Study Questions: What Suits a Nanobody to the TfoX N-Terminal Domain?

Target, a bacterial TfoX N-terminal domain-containing protein: MAYSEDIATHIRQALAHLPDVEEKKMFGGLAFMVNNKMCMTANANRMMCRIDPALHEEALQREGCTTVVMKGREYRGYVYIHADSLKTPADFDYWVSLAVDFNEKIKDA
Starting binder, a nanobody: QVQLQESGGGLVQAGSSLRLACAATGSISDFVVIGWYRQAPGKQRGMVAIIIGSGRTFYADSVKGRFTISRDNAKNTVYLQMNSLKPEDTATYYCHAATSTRRGGGYDYSAYWGQGTQVTVSS

The two are predicted to dock like this:
Amino acid sequence: MAYSEDIATHIRQALAHLPDVEEKKMFGGLAFMVNNKMCMTANANRMMCRIDPALHEEALQREGCTTVVMKGREYRGYVYIHADSLKTPADFDYWVSLAVDFNEKIKDA
Amino acid sequence: QVQLQESGGGLVQAGSSLRLACAATGSISDFVVIGWYRQAPGKQRGMVAIIIGSGRTFYADSVKGRFTISRDNAKNTVYLQMNSLKPEDTATYYCHAATSTRRGGGYDYSAYWGQGTQVTVSS
């Protein structure tokens, strides 16, 4: 198992008020599925968030935020936030709020 | 096409207040984010205060407790109330909005910036 328990605990607490949150082990991490769509993922030393693609460049301006790349392809709207940039509850709240907002927007797709 | 126009900037003494306004003209479907950024000489443009789609607000640490973002949906206008101004708040302040619309299997997204309004805070 290759994910931070600290990050996973923070995500779990932040999403505790939502119905129908499911945790799934996925490639190297623990994914939090909300409304049957990937919302956030805890990894070993970073967190993945699925946010509105319109926010991608804005999100990259925050320290520790990078674009998710898989098999050489950049995924707009998917970002990693390094654990060193997740030091306070306020740091998590920002990313959680963006991820939950987008999940709510796409829940019926 | 959306246009953003800032107003309310100026030269004030430290400790004073200013209220910036950003009027949106043209068509706008849904905001993903709307708010204020600033850029001081020699620094990168940075977030000051934003409202996201859910209505949640976020502030840069340097302005928390002094600045308040709000919006008036009827006037399609976003405000930044700036209290207890400091010389460090001197910058060009930009209104920013981003929209995102689902189209086919992807998203059409657009980012809009105003021309900026200068705020100068003297000692």
């Amino acid at each position: 198992m290759a994910y931070s328990e600290d990050i996973a605990t923070h995500i779990r607490q932040a999403l505790a008020h939502l119905p129908d949150v499911e945790e799934k082990k996925m490639f190297g991490g623990l994914a939090f599925m909300v409304n049957n769509k990937m919302c956030m993922t805890a990894n070993a030393n970073r967190m993945m968030c699925r946010i509105d693609p319109a926010l991608h460049e804005e999100a990259l301006q925050r320290e520790g935020c990078t674009t998710v790349v898989m098999k050489g392809r950049e995924y707009r709207g998917y970002v990693y936030i390094h654990a060193d940039s997740l030091k306070t509850p306020a740091d998590f709240d920002y990313w959680v709020s963006l991820a939950v907002d987008f999940n709510e927007k796409i829940k019926d797709a | 096409q959306v246009q953003l126009q800032e107003s309310g900037g100026g030269l004030v003494q430290a400790g004073s207040s200013l209220r910036l306004a950003c009027a949106a003209t043209g068509s706008i479907s849904d905001f993903v984010v709307i708010g204020w950024y600033r850029q001081a000489p020699g620094k990168q443009r940075g977030m000051v205060a934003i409202i996201i789609g859910s209505g949640r607000t976020f502030y840069a640490d340097s302005v928390k407790g002094r600045f308040t973002i709000s919006r008036d949906n009827a006037k399609n206008t976003v405000y930044l109330q700036m209290n207890s101004l400091k010389p460090e708040d001197t910058a060009t302040y930009y209104c920013h909005a981003a929209t995102s619309t689902r189209r086919g299997g992807g998203y059409d997204y657009s980012a809009y910036w105003g021309q900026g309004t200068q705020v100068t805070v003297s000692s």

The site on the target is mostly helical. Its helices offer Pro53, Ala54, Leu55, Glu57, Glu58 and Gln61, then Pro89, Ala90, Asp93, Tyr94, Ser97, Leu98, Val100, Asp101, Glu104 and Lys105. Loops add Asp52, Arg62, Arg76 and Thr88. Greasy patches thus sit among many acidic residues. The binder reaches them mainly with its three variable loops, CDR1 to CDR3. Numbering is sequential along each chain. Every structure and every binding outcome here is computed, not measured, and may be mistaken. Each variant alters the working design, which is replaced only when a variant is predicted to bind better.

1. Q: Tell me if asparagine in place of Gly53 (CDR2) with valine in place of Thr99 (CDR3) compromises binding. A: Yes, badly, according to the prediction, so the starting binder remains the working design. Gly53 only grazes the target's Asp101, and Asn53 finds no steady partner. Position 99 stays at the edge of the target's Ala54, and the binder's Ser100 even gains a hydrogen bond to Lys105. These contacts don't account for so large a loss.

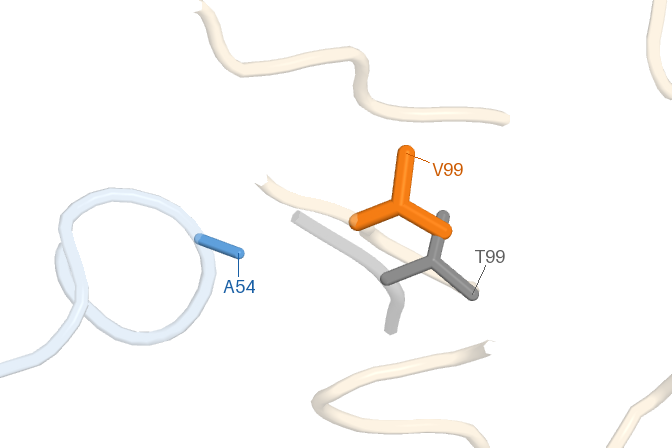
Valine in place of the binder's Thr99, near the target's Ala54; the old side chain is gray, the new one orange and the target's residues blue. Only one of the repeated predictions is pictured each time, with dashes for its possible hydrogen bonds; only those that persist from model to model count as bonds in the text.

2. Q: With threonine in place of Ser54 (CDR2), asparagine in place of Ser100 and arginine in place of Tyr107 (both CDR3), is binding to the target tightened or loosened? A: Loosened, and by a wide margin, in the model; the working design is unchanged. Ser54 hydrogen-bonds to Asp101, Ser100 to Asp52 and Lys105, while Tyr107 rests on Pro53 and Phe102. The variant has no reliably predicted placement, so its new contacts can't be read. Charged arginine is perhaps a poor match for that greasy patch, but the three changes can't be separated.

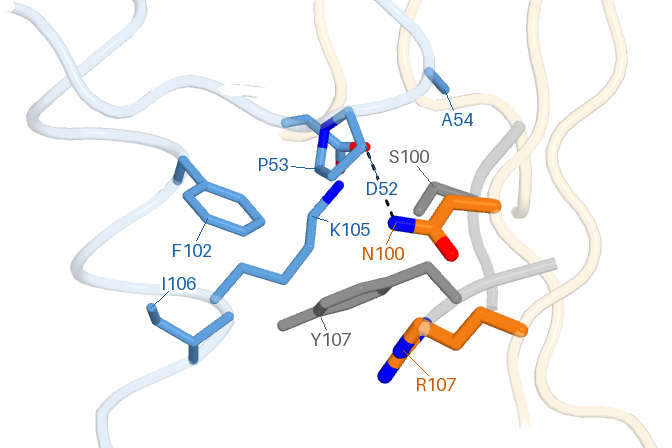
Asparagine in place of Ser100 and arginine in place of Tyr107, with the target's Asp52, Pro53, Ala54, Phe102, Lys105 and Ile106.

3. Q: What do tyrosine in place of Val32 (CDR1), leucine in place of Ala98 and tyrosine in place of Ser100 (both CDR3) do to binding? A: They are predicted to weaken it greatly, and none is kept. Val32 packs against Asp52, Ala54 and Leu55, Ala98 lightly meets Ala54, and Ser100 hydrogen-bonds to Asp52 and Lys105. No trustworthy pose emerges for the variant. All three newcomers are larger, so crowding is a possible cause.

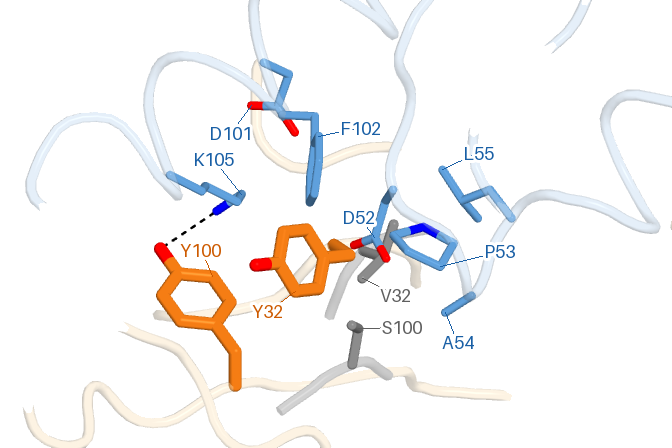
Tyrosine in place of Val32 and of Ser100, with the target's Asp52, Pro53, Ala54, Leu55, Asp101, Phe102 and Lys105.

4. Q: Tell me if alanine in place of Val33 (CDR1), valine in place of Ile52 (CDR2) and asparagine in place of Tyr109 (CDR3) compromise binding. A: Yes, severely, as modelled; the working design stands. Val33 packs on Leu55, Ile52 on Ser97, Leu98 and Asp101, and Tyr109 on Pro53, Ala54 and Arg76, with a hydrogen bond to Arg76. The variant's position on the target is left unresolved. Each replacement is smaller, which probably leaves less surface to pack, though no single change can be blamed.

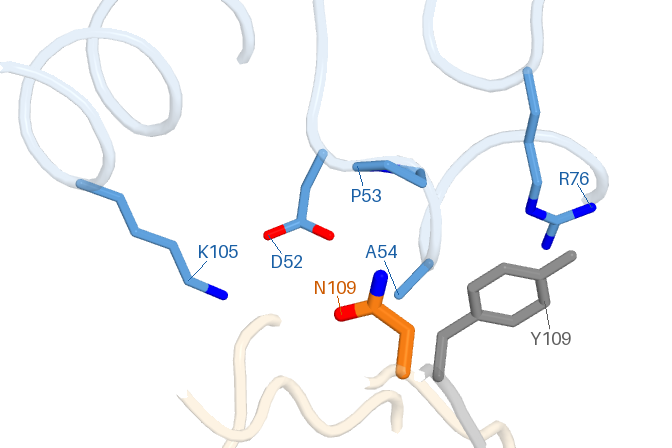
Asparagine in place of Tyr109, the variant laid onto the earlier design's pose, with the target's Asp52, Pro53, Ala54, Arg76 and Lys105.

5. Q: With valine in place of Gly53 and threonine in place of Ser54, neighbors in CDR2, is binding tightened or loosened? A: Much loosened, the prediction says, and both original residues stay. Gly53 just touches Asp101; Ser54 hydrogen-bonds to it through both backbone and side chain. The model can't place the variant with confidence. Threonine keeps serine's hydroxyl, so lost polarity is not an obvious explanation, and the contacts offer no other.

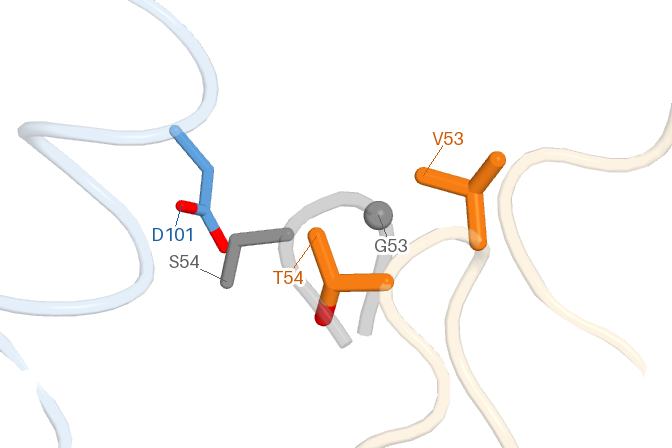
Valine in place of Gly53 and threonine in place of Ser54, beside the target's Asp101.

6. Q: What do isoleucine in place of Val33 (CDR1), threonine in place of Ile52 and valine in place of Phe58 (both CDR2) do to binding? A: They strengthen it greatly, by prediction, and all three enter the working design. Ile33 still packs on Leu55. Thr52 gives up Ser97 and Leu98 but hydrogen-bonds to Asp101, a plausible match of polar with acidic. Val58 keeps only Tyr94 of Phe58's partners, Asp93, Tyr94 and Ser97. The binder also shifts, and Arg56 trades its salt bridge with Asp93 for packing on Val100. The credit belongs to the trio, not to any one change.

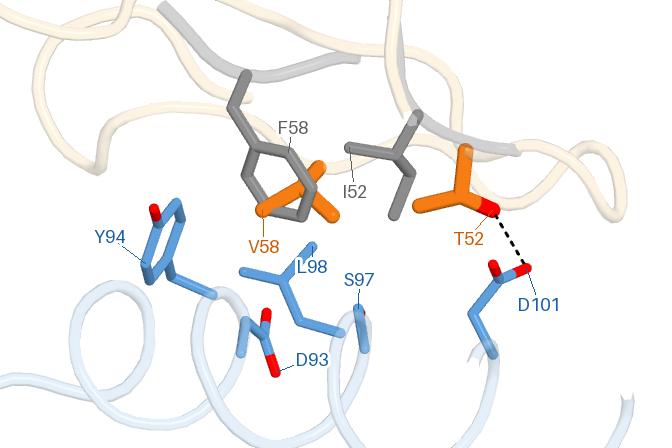
Threonine in place of Ile52 and valine in place of Phe58, with the target's Asp93, Tyr94, Ser97, Leu98 and Asp101.

7. Q: Tell me if proline in place of Val32, tyrosine in place of Ile33 (both CDR1) and proline in place of Ser100 (CDR3) compromise binding. A: Yes, heavily, in the computed ranking; the working design carries on. Val32 packs on Asp52 and Leu55, Ile33 on Leu55, and Ser100 lies lightly against Asp52, Ala54 and Lys105. The variant's pose is too uncertain to interpret. Proline is rigid, so two of them may keep the loops from settling.

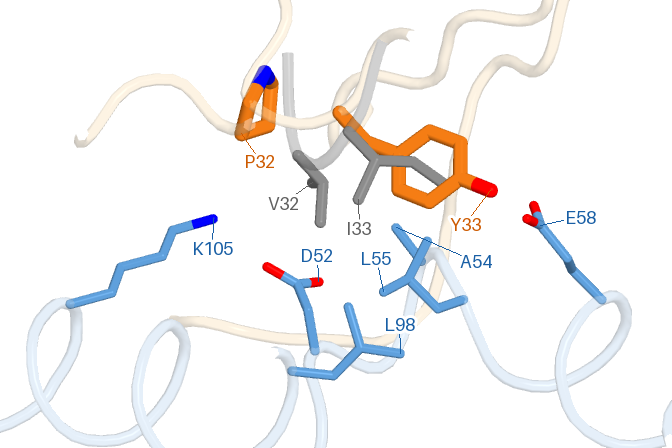
Proline in place of Val32 and tyrosine in place of Ile33, the variant laid onto the earlier design's pose, with the target's Asp52, Ala54, Leu55, Glu58, Leu98 and Lys105.

8. Q: With leucine in place of Ile33 (CDR1), histidine in place of Arg56 and arginine in place of Val58 (both CDR2), is binding tightened or loosened? A: Loosened a great deal, by the model's estimate, and the working design is kept. Leu33 packs on Leu55 and Glu58, and Arg58 forms a salt bridge with Glu58. Yet Arg56's salt bridge with Asp101 goes, His56 turns to Tyr94, and Thr52 loses Asp101 as the pose shifts. Histidine usually carries less positive charge than arginine, perhaps a drawback beside an acid.

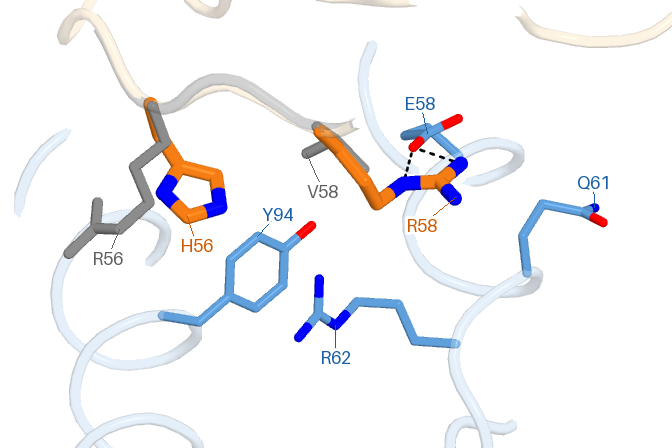
Histidine in place of Arg56 and arginine in place of Val58, the old binder laid onto the new pose, with the target's Glu58, Gln61, Arg62 and Tyr94.

9. Q: What do glycine in place of Ser54 (CDR2) and glycine in place of Thr99 (CDR3) do to binding? A: They strengthen it, the prediction suggests, and both join the working design. Gly54 loses the side-chain hydrogen bond to Asp101 but keeps the backbone one. Gly99 still only brushes the target, at Ala54 and Leu55. Elsewhere Ile33 gains Glu58, Arg56 packs on Asp101 and Val58 reaches Asp93, while Tyr109 leaves Pro53 and Ala54. Glycine's small size may allow this resettling, but the two changes are not separated.

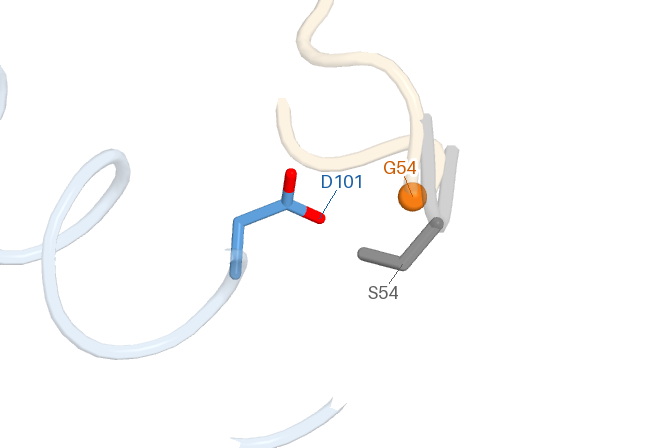
Glycine in place of Ser54, beside the target's Asp101.

10. Q: Tell me if isoleucine in place of Thr52 and phenylalanine in place of Val58, both in CDR2, compromise binding. A: Yes, by a large predicted margin, so Thr52 and Val58 remain. These changes restore the starting residues at both positions. Thr52 hydrogen-bonds to and packs on Asp101; Val58 packs on Asp93 and Tyr94. With the changes, no dependable pose is found. Phenylalanine is much larger than valine and may not fit the shifted binder, though the pair can't be untangled.

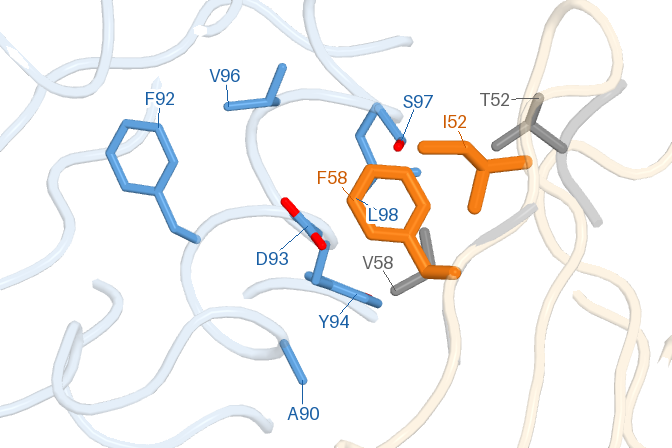
Isoleucine in place of Thr52 and phenylalanine in place of Val58, the variant laid onto the earlier design's pose, with the target's Ala90, Phe92, Asp93, Tyr94, Val96, Ser97 and Leu98.

11. Q: With asparagine in place of Ile33 (CDR1) and serine in place of Arg56 (CDR2), is binding tightened or loosened? A: Loosened, and strongly, as computed; neither change is adopted. Asn33 gains a hydrogen bond to Asp52 and keeps Leu55, but loses Glu58. Arg56 packs on Ser97, Val100 and Asp101, whereas Ser56 merely skims Asp101. The pose shifts too, and Val32 loses Asp52 and Leu55. Short, uncharged serine probably can't stand in for arginine here.

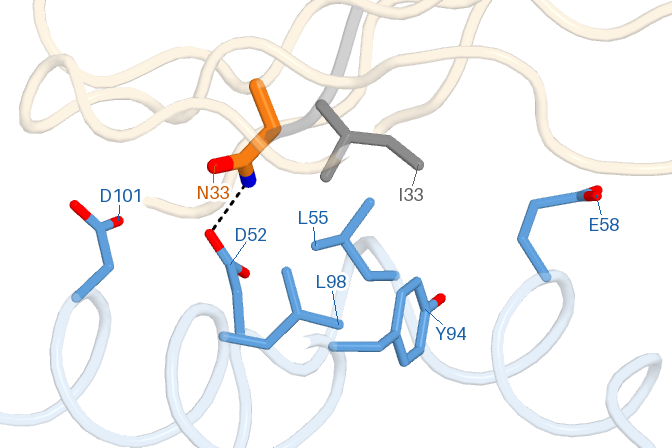
Asparagine in place of Ile33, with the target's Asp52, Leu55, Glu58, Tyr94, Leu98 and Asp101.

12. Q: What do serine in place of Gly53, tyrosine in place of Val58 (both CDR2) and tryptophan in place of Tyr107 (CDR3) do to binding? A: They weaken it markedly in the prediction, and the working design holds its place. Gly53 lightly touches Asp101, Val58 packs on Asp93 and Tyr94, and Tyr107 on Pro53 and Arg76. The variant yields no pose worth reading in detail. All three side chains grow, so a poorer fit is possible, but the culprit is unknown.

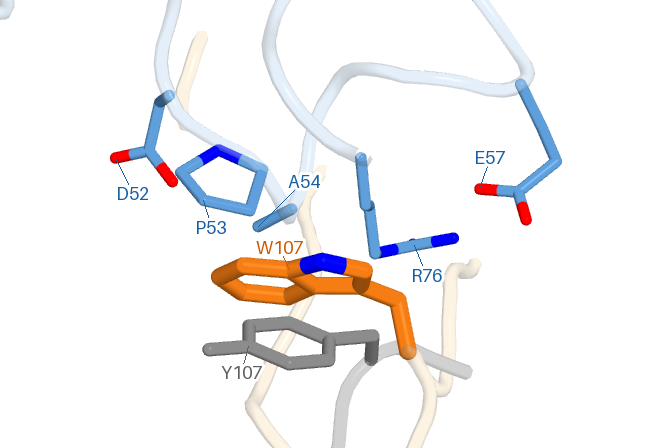
Tryptophan in place of Tyr107, the variant laid onto the earlier design's pose, with the target's Asp52, Pro53, Ala54, Glu57 and Arg76.

13. Q: Tell me if leucine in place of Ile33 (CDR1) and isoleucine in place of Tyr107 (CDR3) compromise binding. A: No, predicted binding is about the same, and with no gain the working design stays. Leu33 keeps Leu55 and exchanges Glu58 for Tyr94. Ile107 leaves Pro53 and Arg76 for Ala54. Both newcomers are greasy, which likely lets them go on packing against this surface.

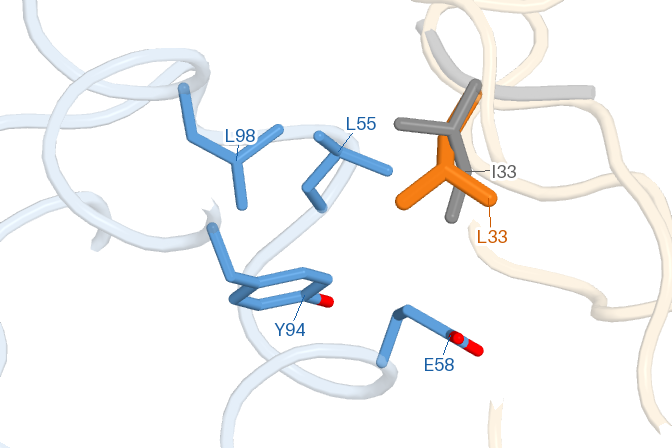
Leucine in place of Ile33, with the target's Leu55, Glu58, Tyr94 and Leu98.

14. Q: With tryptophan in place of Gly53, asparagine in place of Gly54 and phenylalanine in place of Tyr59, all in CDR2, is binding tightened or loosened? A: Seemingly neither, so the working design is not replaced. Trp53 gains a backbone hydrogen bond to Asp101 and packs on Lys105. Asn54 keeps its backbone bond to Asp101 and adds a hydrogen bond to Glu104. Phe59, like Tyr59, only grazes Ala90. The framework's Lys64 loses its salt bridge with Asp93, which may offset the predicted gains.

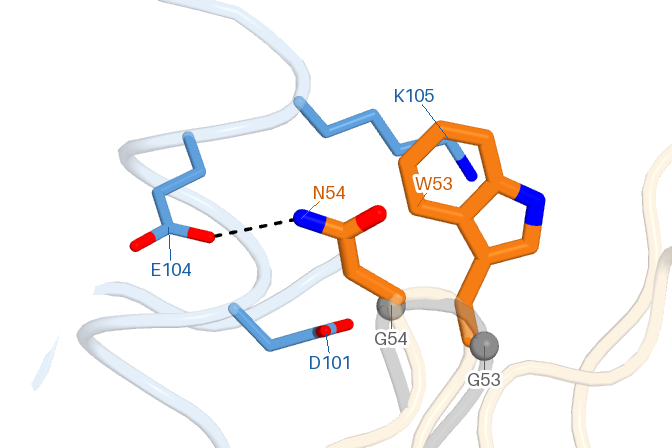
Tryptophan in place of Gly53 and asparagine in place of Gly54, with the target's Asp101, Glu104 and Lys105.

15. Q: What do isoleucine in place of Thr52 and alanine in place of Gly53, side by side in CDR2, do to binding? A: They weaken it sharply, the model predicts, and the working design is retained. Thr52 hydrogen-bonds to Asp101, but Ile52 packs on Glu58 and Tyr94 instead. Position 53 moves from the edge of Asp101 to the edge of Tyr94. The binder sits differently altogether; the contacts show the move without revealing which change causes it.

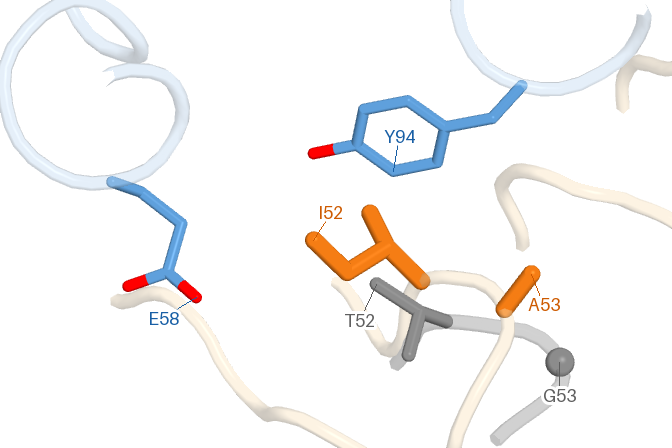
Isoleucine in place of Thr52 and alanine in place of Gly53, the old binder laid onto the new pose, with the target's Glu58 and Tyr94.

16. Q: Tell me if isoleucine in place of Thr52 (CDR2), leucine in place of Tyr107 and proline in place of Tyr109 (both CDR3) compromise binding. A: No, binding is predicted to stay roughly level, and the working design is left as it is. Ile52 packs on Ser97, Leu98 and Asp101. Leu107 and Pro109 have no steady partners, although Tyr107 packs on Pro53 and Arg76, and Tyr109 packs on Glu57 and Glu58 and hydrogen-bonds to Glu58. Ile52's greasy packing perhaps makes up for some of that loss.

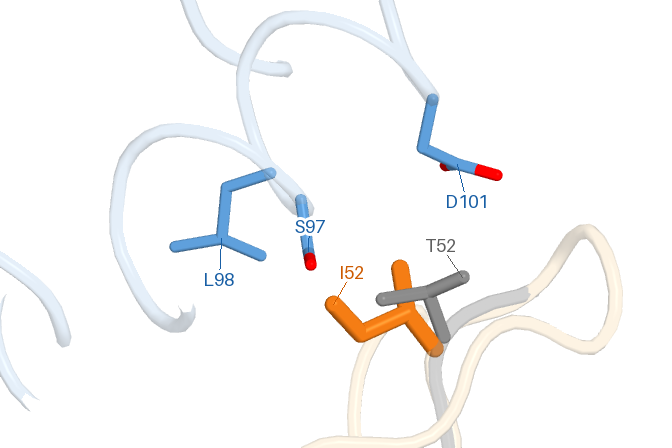
Isoleucine in place of Thr52, with the target's Ser97, Leu98 and Asp101.

The best design overall is the one formed in variant 9. It differs from the start by Ile33, Thr52, Gly54, Val58 and Gly99, and is predicted to bind far better.
Best design: QVQLQESGGGLVQAGSSLRLACAATGSISDFVIIGWYRQAPGKQRGMVAIITGGGRTVYADSVKGRFTISRDNAKNTVYLQMNSLKPEDTATYYCHAAGSTRRGGGYDYSAYWGQGTQVTVSS

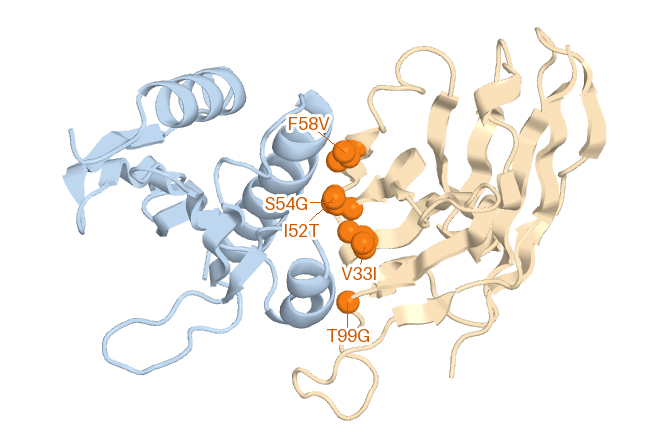
The whole final complex, with the target pale blue, the binder pale orange and the side chains that differ from the start shown as orange spheres.

What does this target want from a binder? The predictions favor a greasy, medium-sized side chain at position 33, facing Leu55: isoleucine serves, leucine is tolerated in one variant, and alanine, tyrosine and asparagine appear only in losing ones. Val32 supports the same patch, and neither tyrosine nor proline replaces it successfully.

Asp101 is the anchor for CDR2. Gly54 meets it through the backbone, and Arg56 lies along it, Ser97 and Val100; histidine and serine at 56 both coincide with large losses. Thr52 adds a hydrogen bond, but isoleucine there is level in one variant and losing in two, so company matters. At 58, compact valine is favored beside Asp93 and Tyr94 over arginine, phenylalanine or tyrosine. Gly53 is best left alone: asparagine, valine, serine and alanine all sit in losing variants, while tryptophan breaks even.

In CDR3, His96 packs on and hydrogen-bonds to Glu58. Tyr107 and Tyr109 add contacts but look replaceable, since greasy residues at 107 and proline at 109 hold level in some combinations; arginine and tryptophan at 107 and asparagine at 109 do not. Ser100 is safer unchanged. In the framework, Lys64 pairs with Asp93, while Asp61 hydrogen-bonds to Thr88 and Ala90.

Avoid prolines in CDR1, bulk at 58 and the loss of arginine at 56. Because most changes were tried together, treat these as leanings rather than rules.